# Tuning a minibinder against a LarC family protein

The target is a LarC family nickel insertion protein from Candidatus Micrarchaeota, or possibly one domain of it: MIEECMLETNLDDISGEILGYTAERLLAEGAKDVCFIPIFAKKGRPGFMLQVICEKKDSRRLAAIIMEETGTLGVREVIFRKHIAKRKIKEVKTKFGKVRVKISETPGLNRVKPEYEDVRKISMKLKKPYREVYDEIVKSFQRQF

The starting binder has 63 residues: GLDPADRRAIPVTIRYFRDEDDRPRVQFTILYLYRSGSLSSEIHEHPAGNPRLVSRYLALLDQ

Folding the sequences together gives this model.
């Protein structure tokens, strides 16, 4: 079982370049997700709450990177479990040919997304709007499954 | 209607993540507040690798 954690700290007076670099370094160092959520301090000064999702094994190292790059003196850590949708890819035969379709399965709801590149190629070849090709592929999938 | 000359762009969320092909991405959410009081939003997604994009996005606060 892999435990995940969220690292969290509030930041202000940090340039967009530093925020961007910090996020890119965190992602390169194994963070799964890095998010800045706007906050407002008194006096109307804008700031951000930084949230980082990672595996617990990486949390100490990633917290150190956050402190080093941003200057924050503290990083909050929350350990959590998550439930995730089952994902798979199927080839669907359509009137446009074979198309790869991504399926995300959750209780009571399956979500279907045709592969962008497959739809794009069909749309360009047939000179049809992307959304029209996309919708027809989804309908073809729903009729077969 | 919703006139772009009568709106203010407000950056809301900046999210870095890896897509299904393990490629790093950055996503910006922009809220538009119109003089009428109406709201709309846009989501812009790019490859990660240019942290100066964050500065350009935040410069919207100065407009």
């Amino acid at each position: 079982m892999i435990e995940e954690c969220m690292l969290e700290t509030n930041l202000d007076d940090i340039s967009g370049e530093i925020l961007g670099y910090t996020a890119e370094r965190l992602l390169a160092e194994g963070a799964k997700d890095v998010c800045f959520i706007p906050i407002f301090a008194k006096k109307g000064r804008p700031g951000f709450m930084l949230q980082v999702i990672c595996e617990k094994k990486d949390s100490r190292r990633l917290a150190a990177i956050i402190m080093e790059e941003t200057g924050t003196l503290g990083v909050r850590e929350v350990i959590f479990r998550k439930h995730i949708a089952k994902r798979k890819i199927k080839e669907v035969k359509t009137k446009f040919g074979k198309v790869r379709v991504k399926i995300s399965e959750t209780p009571g709801l399956n979500r279907v997304k045709p592969e962008y590149e497959d739809v794009r190629k069909i749309s360009m070849k047939l000179k049809k709007p992307y959304r029209e090709v996309y919708d027809e592929i989804v309908k073809s999938f729903q009729r077969q499954f | 209607g919703l006139d772009p000359a009568d709106r203010r762009a407000i950056p809301v969320t900046i999210r870095y993540f890896r897509d299904e092909d393990d490629r790093p991405r950055v996503q910006f959410t922009i809220l538009y507040l119109y003089r009428s009081g109406s709201l709309s939003s846009e989501i812009h997604e790019h490859p990660a690798g240019n942290p100066r994009l964050v500065s350009r996005y935040l410069a919207l606060l100065d407009q």

The site combines a target helix, including Glu17, Gly20 and Glu24, with a neighboring strand running through Asp33, Phe36 and Pro38. The binder pairs its first strand with that target strand and rests a loop and helix against the target helix.

All structures and binding effects here are computed, with none measured. Each design is compared with the parent sequence, meaning the best one so far.

## 1. Positions 15, 20 and 58

What happens when the binder changes arginine 15 to proline, glutamate 20 to methionine and leucine 58 to histidine? Arg15 and Glu20 form salt bridges with the target's Asp33 and Lys102, while Leu58 packs against its Phe48.

Predicted binding is much weaker, with no reliable pose, so the starting sequence stays. Lost charges, a proline within a pairing strand and a more polar residue beside Phe48 could each contribute, but their effects cannot be separated.

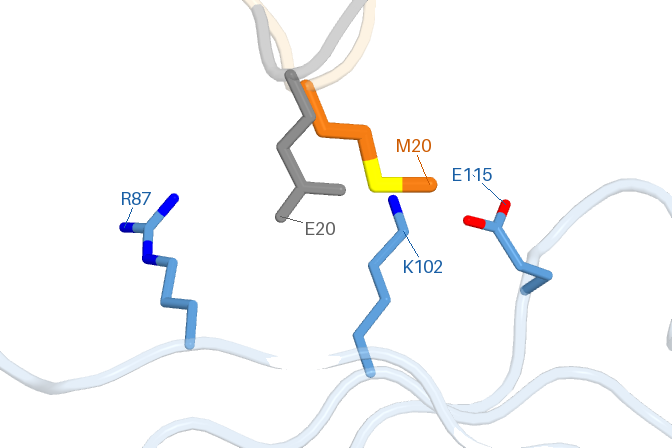
Glutamate 20 to methionine is overlaid on the parent pose, with the old side chain gray, the new one orange and the target's Arg87, Lys102 and Glu115 blue. Each close-up shows one of several predicted models, with close polar atoms joined by dashes; the text counts only contacts that most of the models share.

## 2. Position 13

Binder Thr13 only grazes the target's Cys35, Phe36 and Pro38. What does changing threonine 13 to methionine do?

Predicted binding is about the same, and the parent sequence stands. The longer side chain settles against Cys35, and binder Arg52 gains a salt bridge with target Glu17, but these contacts bring no clear benefit.

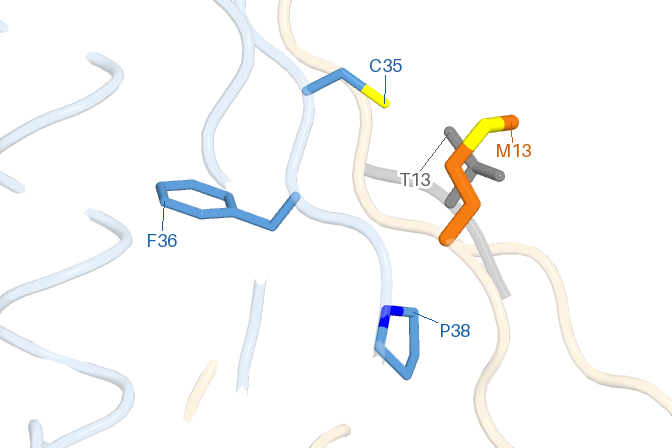
Threonine 13 to methionine is shown beside the target's Cys35, Phe36 and Pro38.

## 3. Position 16

How does the binder respond to changing tyrosine 16 to lysine? Tyr16 lies against the target's Ala23, Glu24, Val34 and Phe36, and shares a backbone hydrogen bond with Val34.

Predicted binding becomes far weaker, and the mutation is dropped. No dependable pose emerges. The ring probably fills a largely nonpolar space between the target's helix and strand, which a slim, charged lysine would fill poorly despite the nearby Glu24.

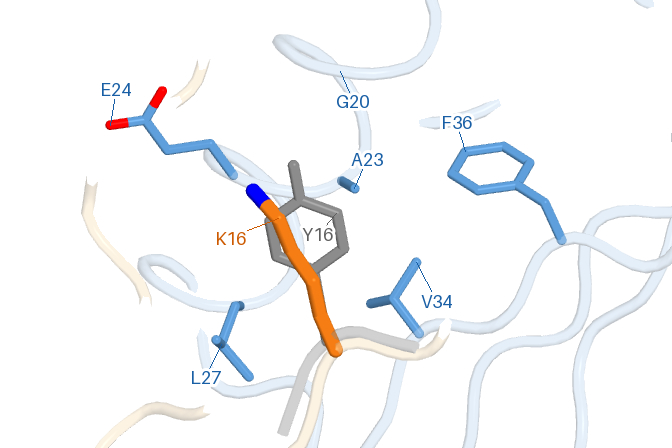
Tyrosine 16 to lysine appears among target residues including Ala23, Glu24, Val34 and Phe36.

## 4. Position 12

Binder Val12 rests on target Pro38. What follows from changing valine 12 to glutamate?

Predicted binding is stronger, and this design becomes the parent sequence. Glu12 still rests on Pro38. Elsewhere, binder Arg52 bridges to target Glu17 and binder Ser55 hydrogen-bonds to the backbone of target Gly16, while binder Glu20 loses its bridge to Lys102. A small shift in pose may be responsible, since the local contact does not explain the gain.

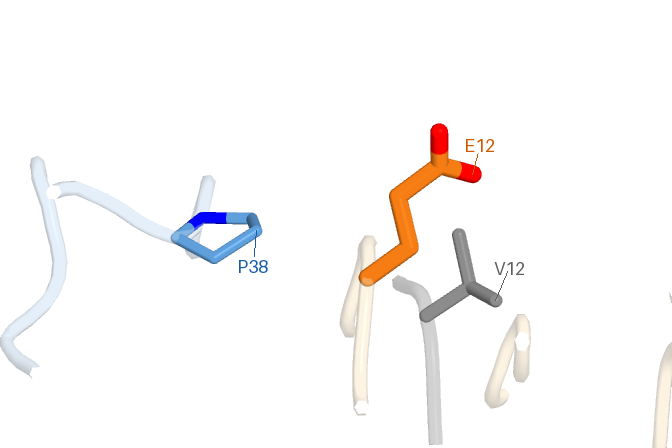
Valine 12 to glutamate is shown next to target Pro38.

## 5. Position 52

In the binder helix, Arg52 now packs against target Glu17 and forms a salt bridge with it. Does changing arginine 52 to lysine make a difference?

Predicted binding hardly moves, so Arg52 stays. Lysine keeps the packing, although the salt bridge disappears, as does the bond from binder Ser55 to target Gly16. A long, positive side chain may be enough here without an exact pairing.

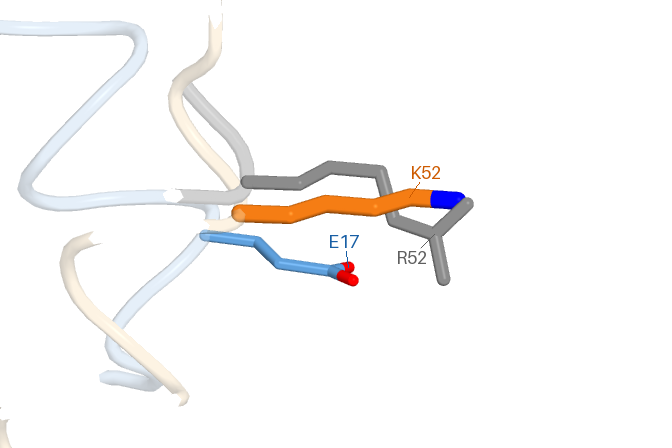
Arginine 52 to lysine is shown with target Glu17.

## 6. Position 13

With Glu12 next door, binder Thr13 lightly brushes the target's Phe36 and Pro38. What does changing threonine 13 to methionine do in this setting?

This time predicted binding is much weaker, no convincing pose is found, and the parent is kept. The same mutation is neutral beside Val12, so its effect appears to depend on its neighbor. The contacts do not reveal why.

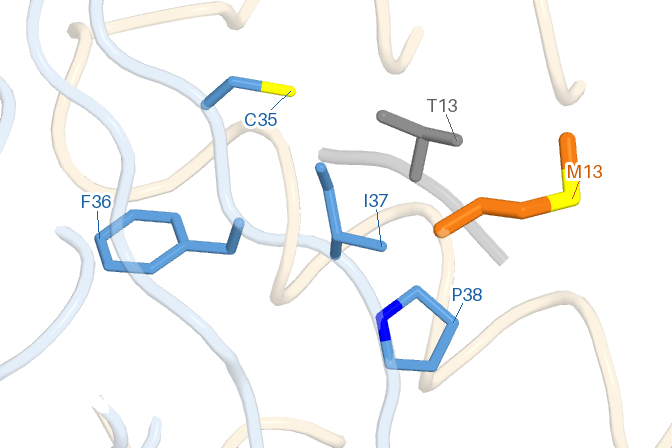
Threonine 13 to methionine is overlaid on the parent pose near the target's Cys35, Phe36, Ile37 and Pro38.

## 7. Position 12

What if the binder changes glutamate 12 to tyrosine, putting a ring where glutamate touches target Pro38?

Predicted binding is essentially unchanged, and Glu12 remains. Tyr12 also touches Pro38, and binder Thr13 reaches target Ile37, while binder Tyr16 and Ser55 lose contacts with the target's Phe36 and Gly16. Such different side chains performing alike suggests that position 12 does not need a negative charge.

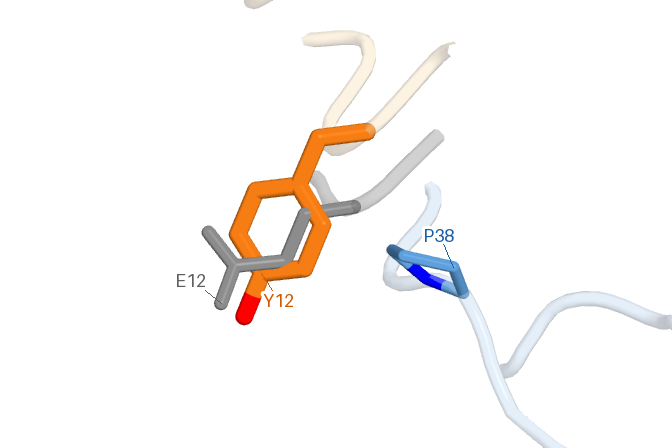
Glutamate 12 to tyrosine is shown beside target Pro38.

## 8. Positions 16, 21 and 52

Binder Tyr16 sits against the target's Ala23, Glu24, Leu27 and Phe36. Binder Asp21 bridges to target Lys102, touches Tyr116 and lies near the like-charged Glu115, while binder Arg52 pairs with target Glu17. How do tyrosine 16 to methionine, aspartate 21 to isoleucine and arginine 52 to lysine act together?

The result is far weaker predicted binding and no trustworthy pose, so none is kept. Lys52 alone is tolerated in this parent, which points toward the lost ring, the lost aspartate or the combination.

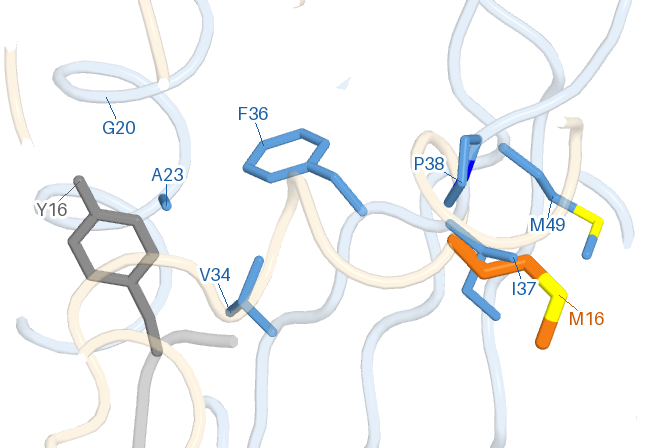
Tyrosine 16 to methionine is overlaid on the parent pose, with target residues including Gly20, Ala23, Val34 and Phe36.

## 9. Positions 11, 12 and 13

What comes of changing proline 11 to alanine, glutamate 12 to valine and threonine 13 to methionine? In the parent, Glu12 packs on target Pro38, Pro11 just skims it, and Thr13 skims both Pro38 and Phe36.

Stronger predicted binding makes this the new parent sequence. Ala11 now packs on Pro38, Met13 covers Cys35 and Pro38, and Val12 makes only light contact. Binder Tyr16 also shifts from target Phe36 toward Gly20.

This sequence differs from design 2 only by Ala11, so replacing the proline seems to matter, at least alongside Val12 and Met13. Alanine may let the strand settle more comfortably against Pro38.

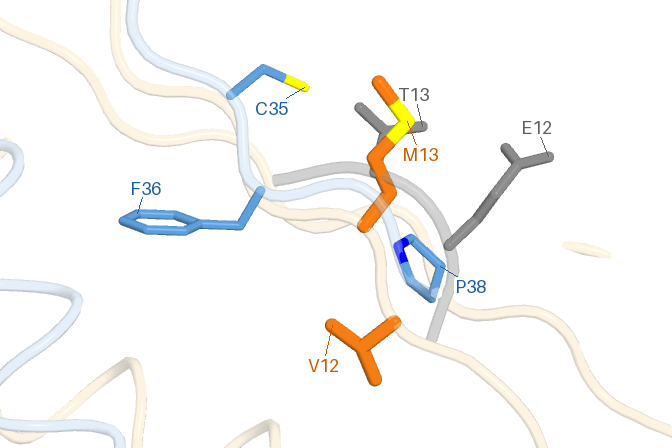
Threonine 13 to methionine and glutamate 12 to valine are shown with the target's Cys35, Phe36 and Pro38.

## 10. Position 20

Binder Glu20, in a loop, now lies against target Lys113 and forms a salt bridge with it. What is the effect of changing glutamate 20 to glutamine?

Predicted binding is much weaker, the pose becomes uncertain, and Glu20 is retained. Glutamine has nearly the same shape but no charge, so attraction to the target's lysines probably matters, even though the particular salt bridge comes and goes between designs.

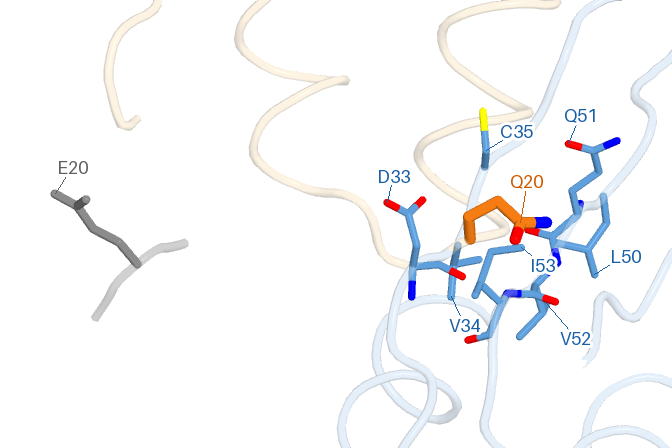
Glutamate 20 to glutamine is overlaid on the parent pose, with target residues including Asp33, Val34, Cys35 and Gln51.

## 11. Positions 8, 13 and 14

How does the binder fare with arginine 8 to threonine, methionine 13 to isoleucine and isoleucine 14 to valine? Arg8 has no lasting target contact, and Met13 covers the target's Cys35 and Pro38. Ile14 packs against target Phe36 and Phe48 and makes a backbone hydrogen bond with Phe36.

The design is set aside with far weaker predicted binding. Thr8 stays clear of the target and the backbone bond survives, but Ile13 loses Cys35, Val14 loses Phe48 and Ala11 leaves Pro38. Thinner nonpolar packing is a plausible cause, though no single mutation can be blamed.

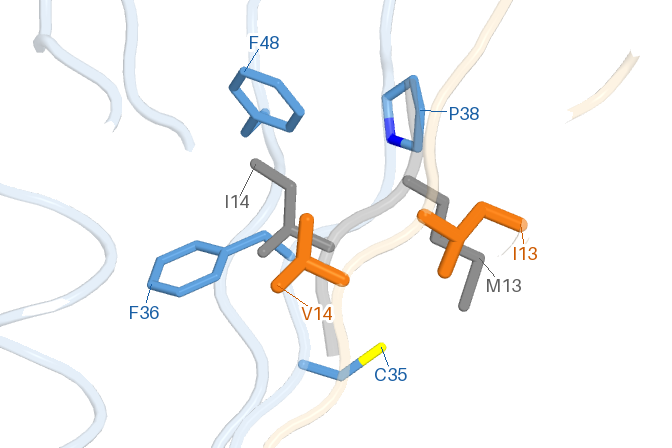
Isoleucine 14 to valine and methionine 13 to isoleucine appear with the target's Cys35, Phe36, Pro38 and Phe48.

## 12. Positions 14, 54 and 55

Binder Ile14 contacts the target's Phe36 and Phe48, Val54 rests on target Gly16, and Ser55 hydrogen-bonds to the backbone of target Glu17. What happens with isoleucine 14 to phenylalanine, valine 54 to glutamine and serine 55 to asparagine?

Predicted binding is far weaker, leaving the parent in place. Yet contacts increase: Phe14 adds the target's Leu19, Gln54 adds Gly20, and Asn55 bonds to the backbones of both Gly16 and Glu17. These contacts do not explain the loss, although three larger side chains may crowd a close-fitting surface.

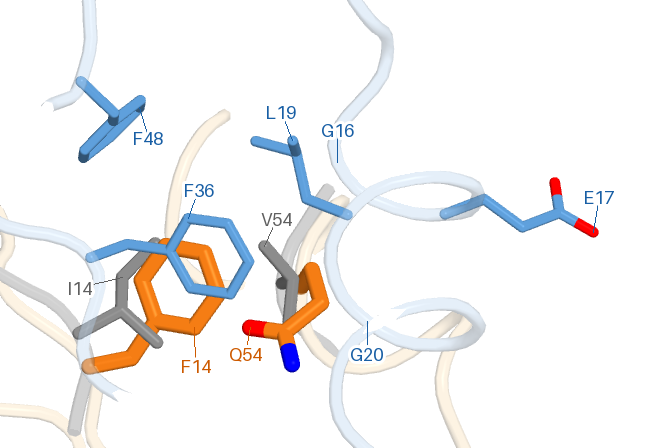
Isoleucine 14 to phenylalanine and valine 54 to glutamine are shown near the target's Gly16, Leu19, Gly20, Phe36 and Phe48.

## 13. Position 8

Does changing arginine 8 to lysine matter, given that binder Arg8 makes no steady contact with the target?

Predicted binding stays about level, and Arg8 is kept. Lysine makes no steady contact either, and it preserves the charge, which probably explains the tolerance.

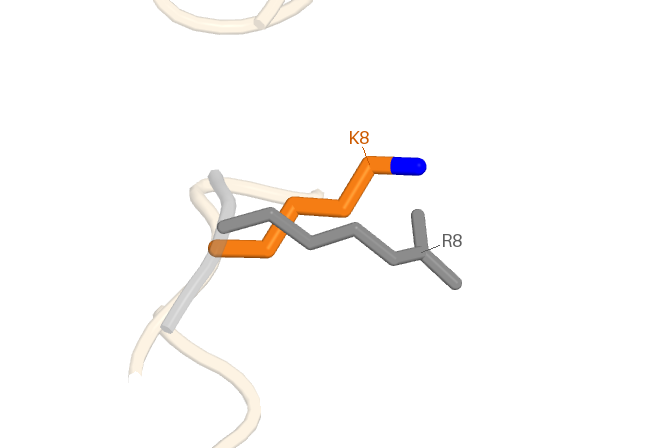
Arginine 8 to lysine is shown with no target residue close enough to draw.

## 14. Position 27

Gln27, on the binder's second strand, also lacks a lasting target contact. What does changing glutamine 27 to arginine do?

Predicted binding is stronger, and Arg27 joins the parent sequence. It makes no steady contact either, so the interface offers no direct explanation. An effect on the binder's own fold or overall charge is possible.

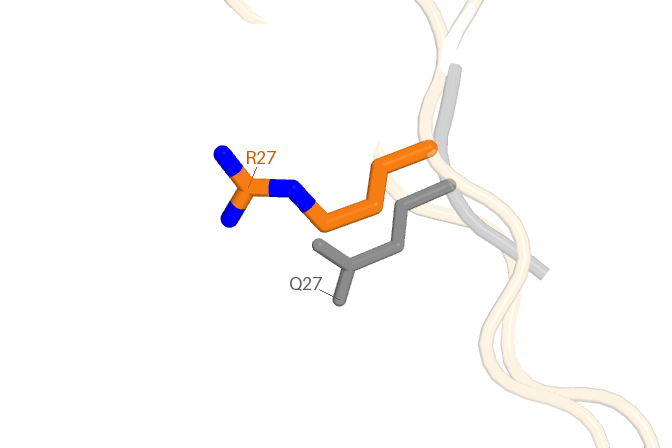
Glutamine 27 to arginine is shown with no target residue within drawing range.

## 15. Position 49

What results from changing glycine 49 to glutamine, in the loop before the binder helix? The backbone of Gly49 hydrogen-bonds to target Glu24.

Predicted binding is weaker, so glycine stays. Gln49 loses the bond and only brushes Glu24. Binder Val54 reaches target Leu19, but Tyr16 and Pro51 lose their contacts with the target's Gly20 and Glu17. Glycine likely allows a loop shape that presents the backbone to Glu24.

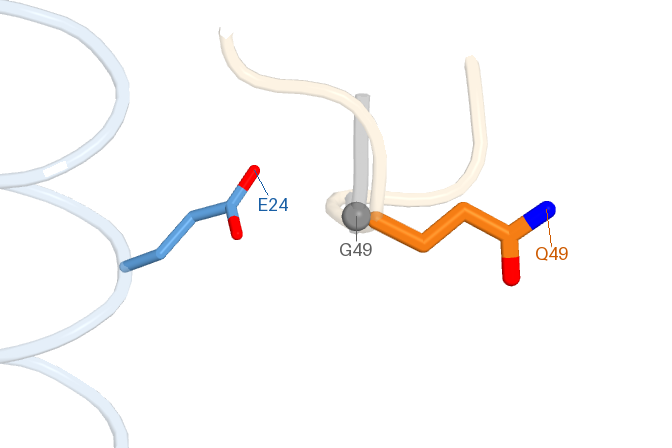
Glycine 49 to glutamine is shown beside target Glu24.

## 16. Position 52

Binder Arg52 still lies along target Glu17 and forms a salt bridge with it. How does changing arginine 52 to histidine turn out?

Predicted binding is much weaker, with no credible pose, and the mutation is discarded. Histidine is shorter and mostly uncharged. Since lysine is tolerated in an earlier parent without the bridge, reach and positive charge probably count for more than that specific bond.

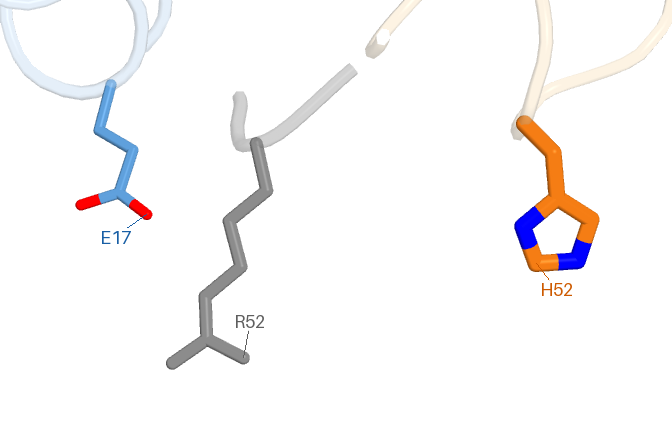
Arginine 52 to histidine is overlaid on the parent pose next to target Glu17.

## What this target wants from a binder

The best sequence is design 14: GLDPADRRAIAVMIRYFRDEDDRPRVRFTILYLYRSGSLSSEIHEHPAGNPRLVSRYLALLDQ

It differs from the start by proline 11 to alanine, threonine 13 to methionine and glutamine 27 to arginine. Its predicted binding is far stronger than the starting binder's, and its interface is modelled with confidence.

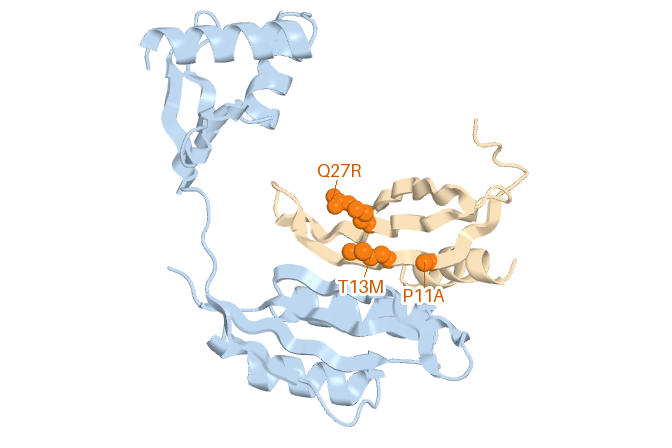
The final complex shows the target in pale blue, the binder in pale orange and the side chains that differ from the start as orange spheres.

The predictions favor a binder strand that pairs with the target backbone through positions 14 and 16. Tyr16 supplies a ring against the target helix, and Ile14 a medium-sized nonpolar group against Phe36 and Phe48. Ala11 and Met13 cover the target's Pro38 and Cys35, with valine between them. Position 12 accepts varied side chains when Thr13 is present, but pairing Glu12 with Met13 is disfavored in the one background tried.

Around this core, the predictions favor a negative binder residue 20 near the target's lysines, a long positive residue 52 near Glu17, and glycine at 49 beside Glu24. Binder Arg27 helps for reasons the contacts leave open. Binder Arg15, Val54, Ser55 and Leu58 also contact the target and seem worth keeping, although they are only changed in groups.

The changes to avoid, by these predictions, are removing the ring at 16, neutralizing 20, placing histidine at 52 or glutamine at 49, and enlarging 14, 54 and 55 together.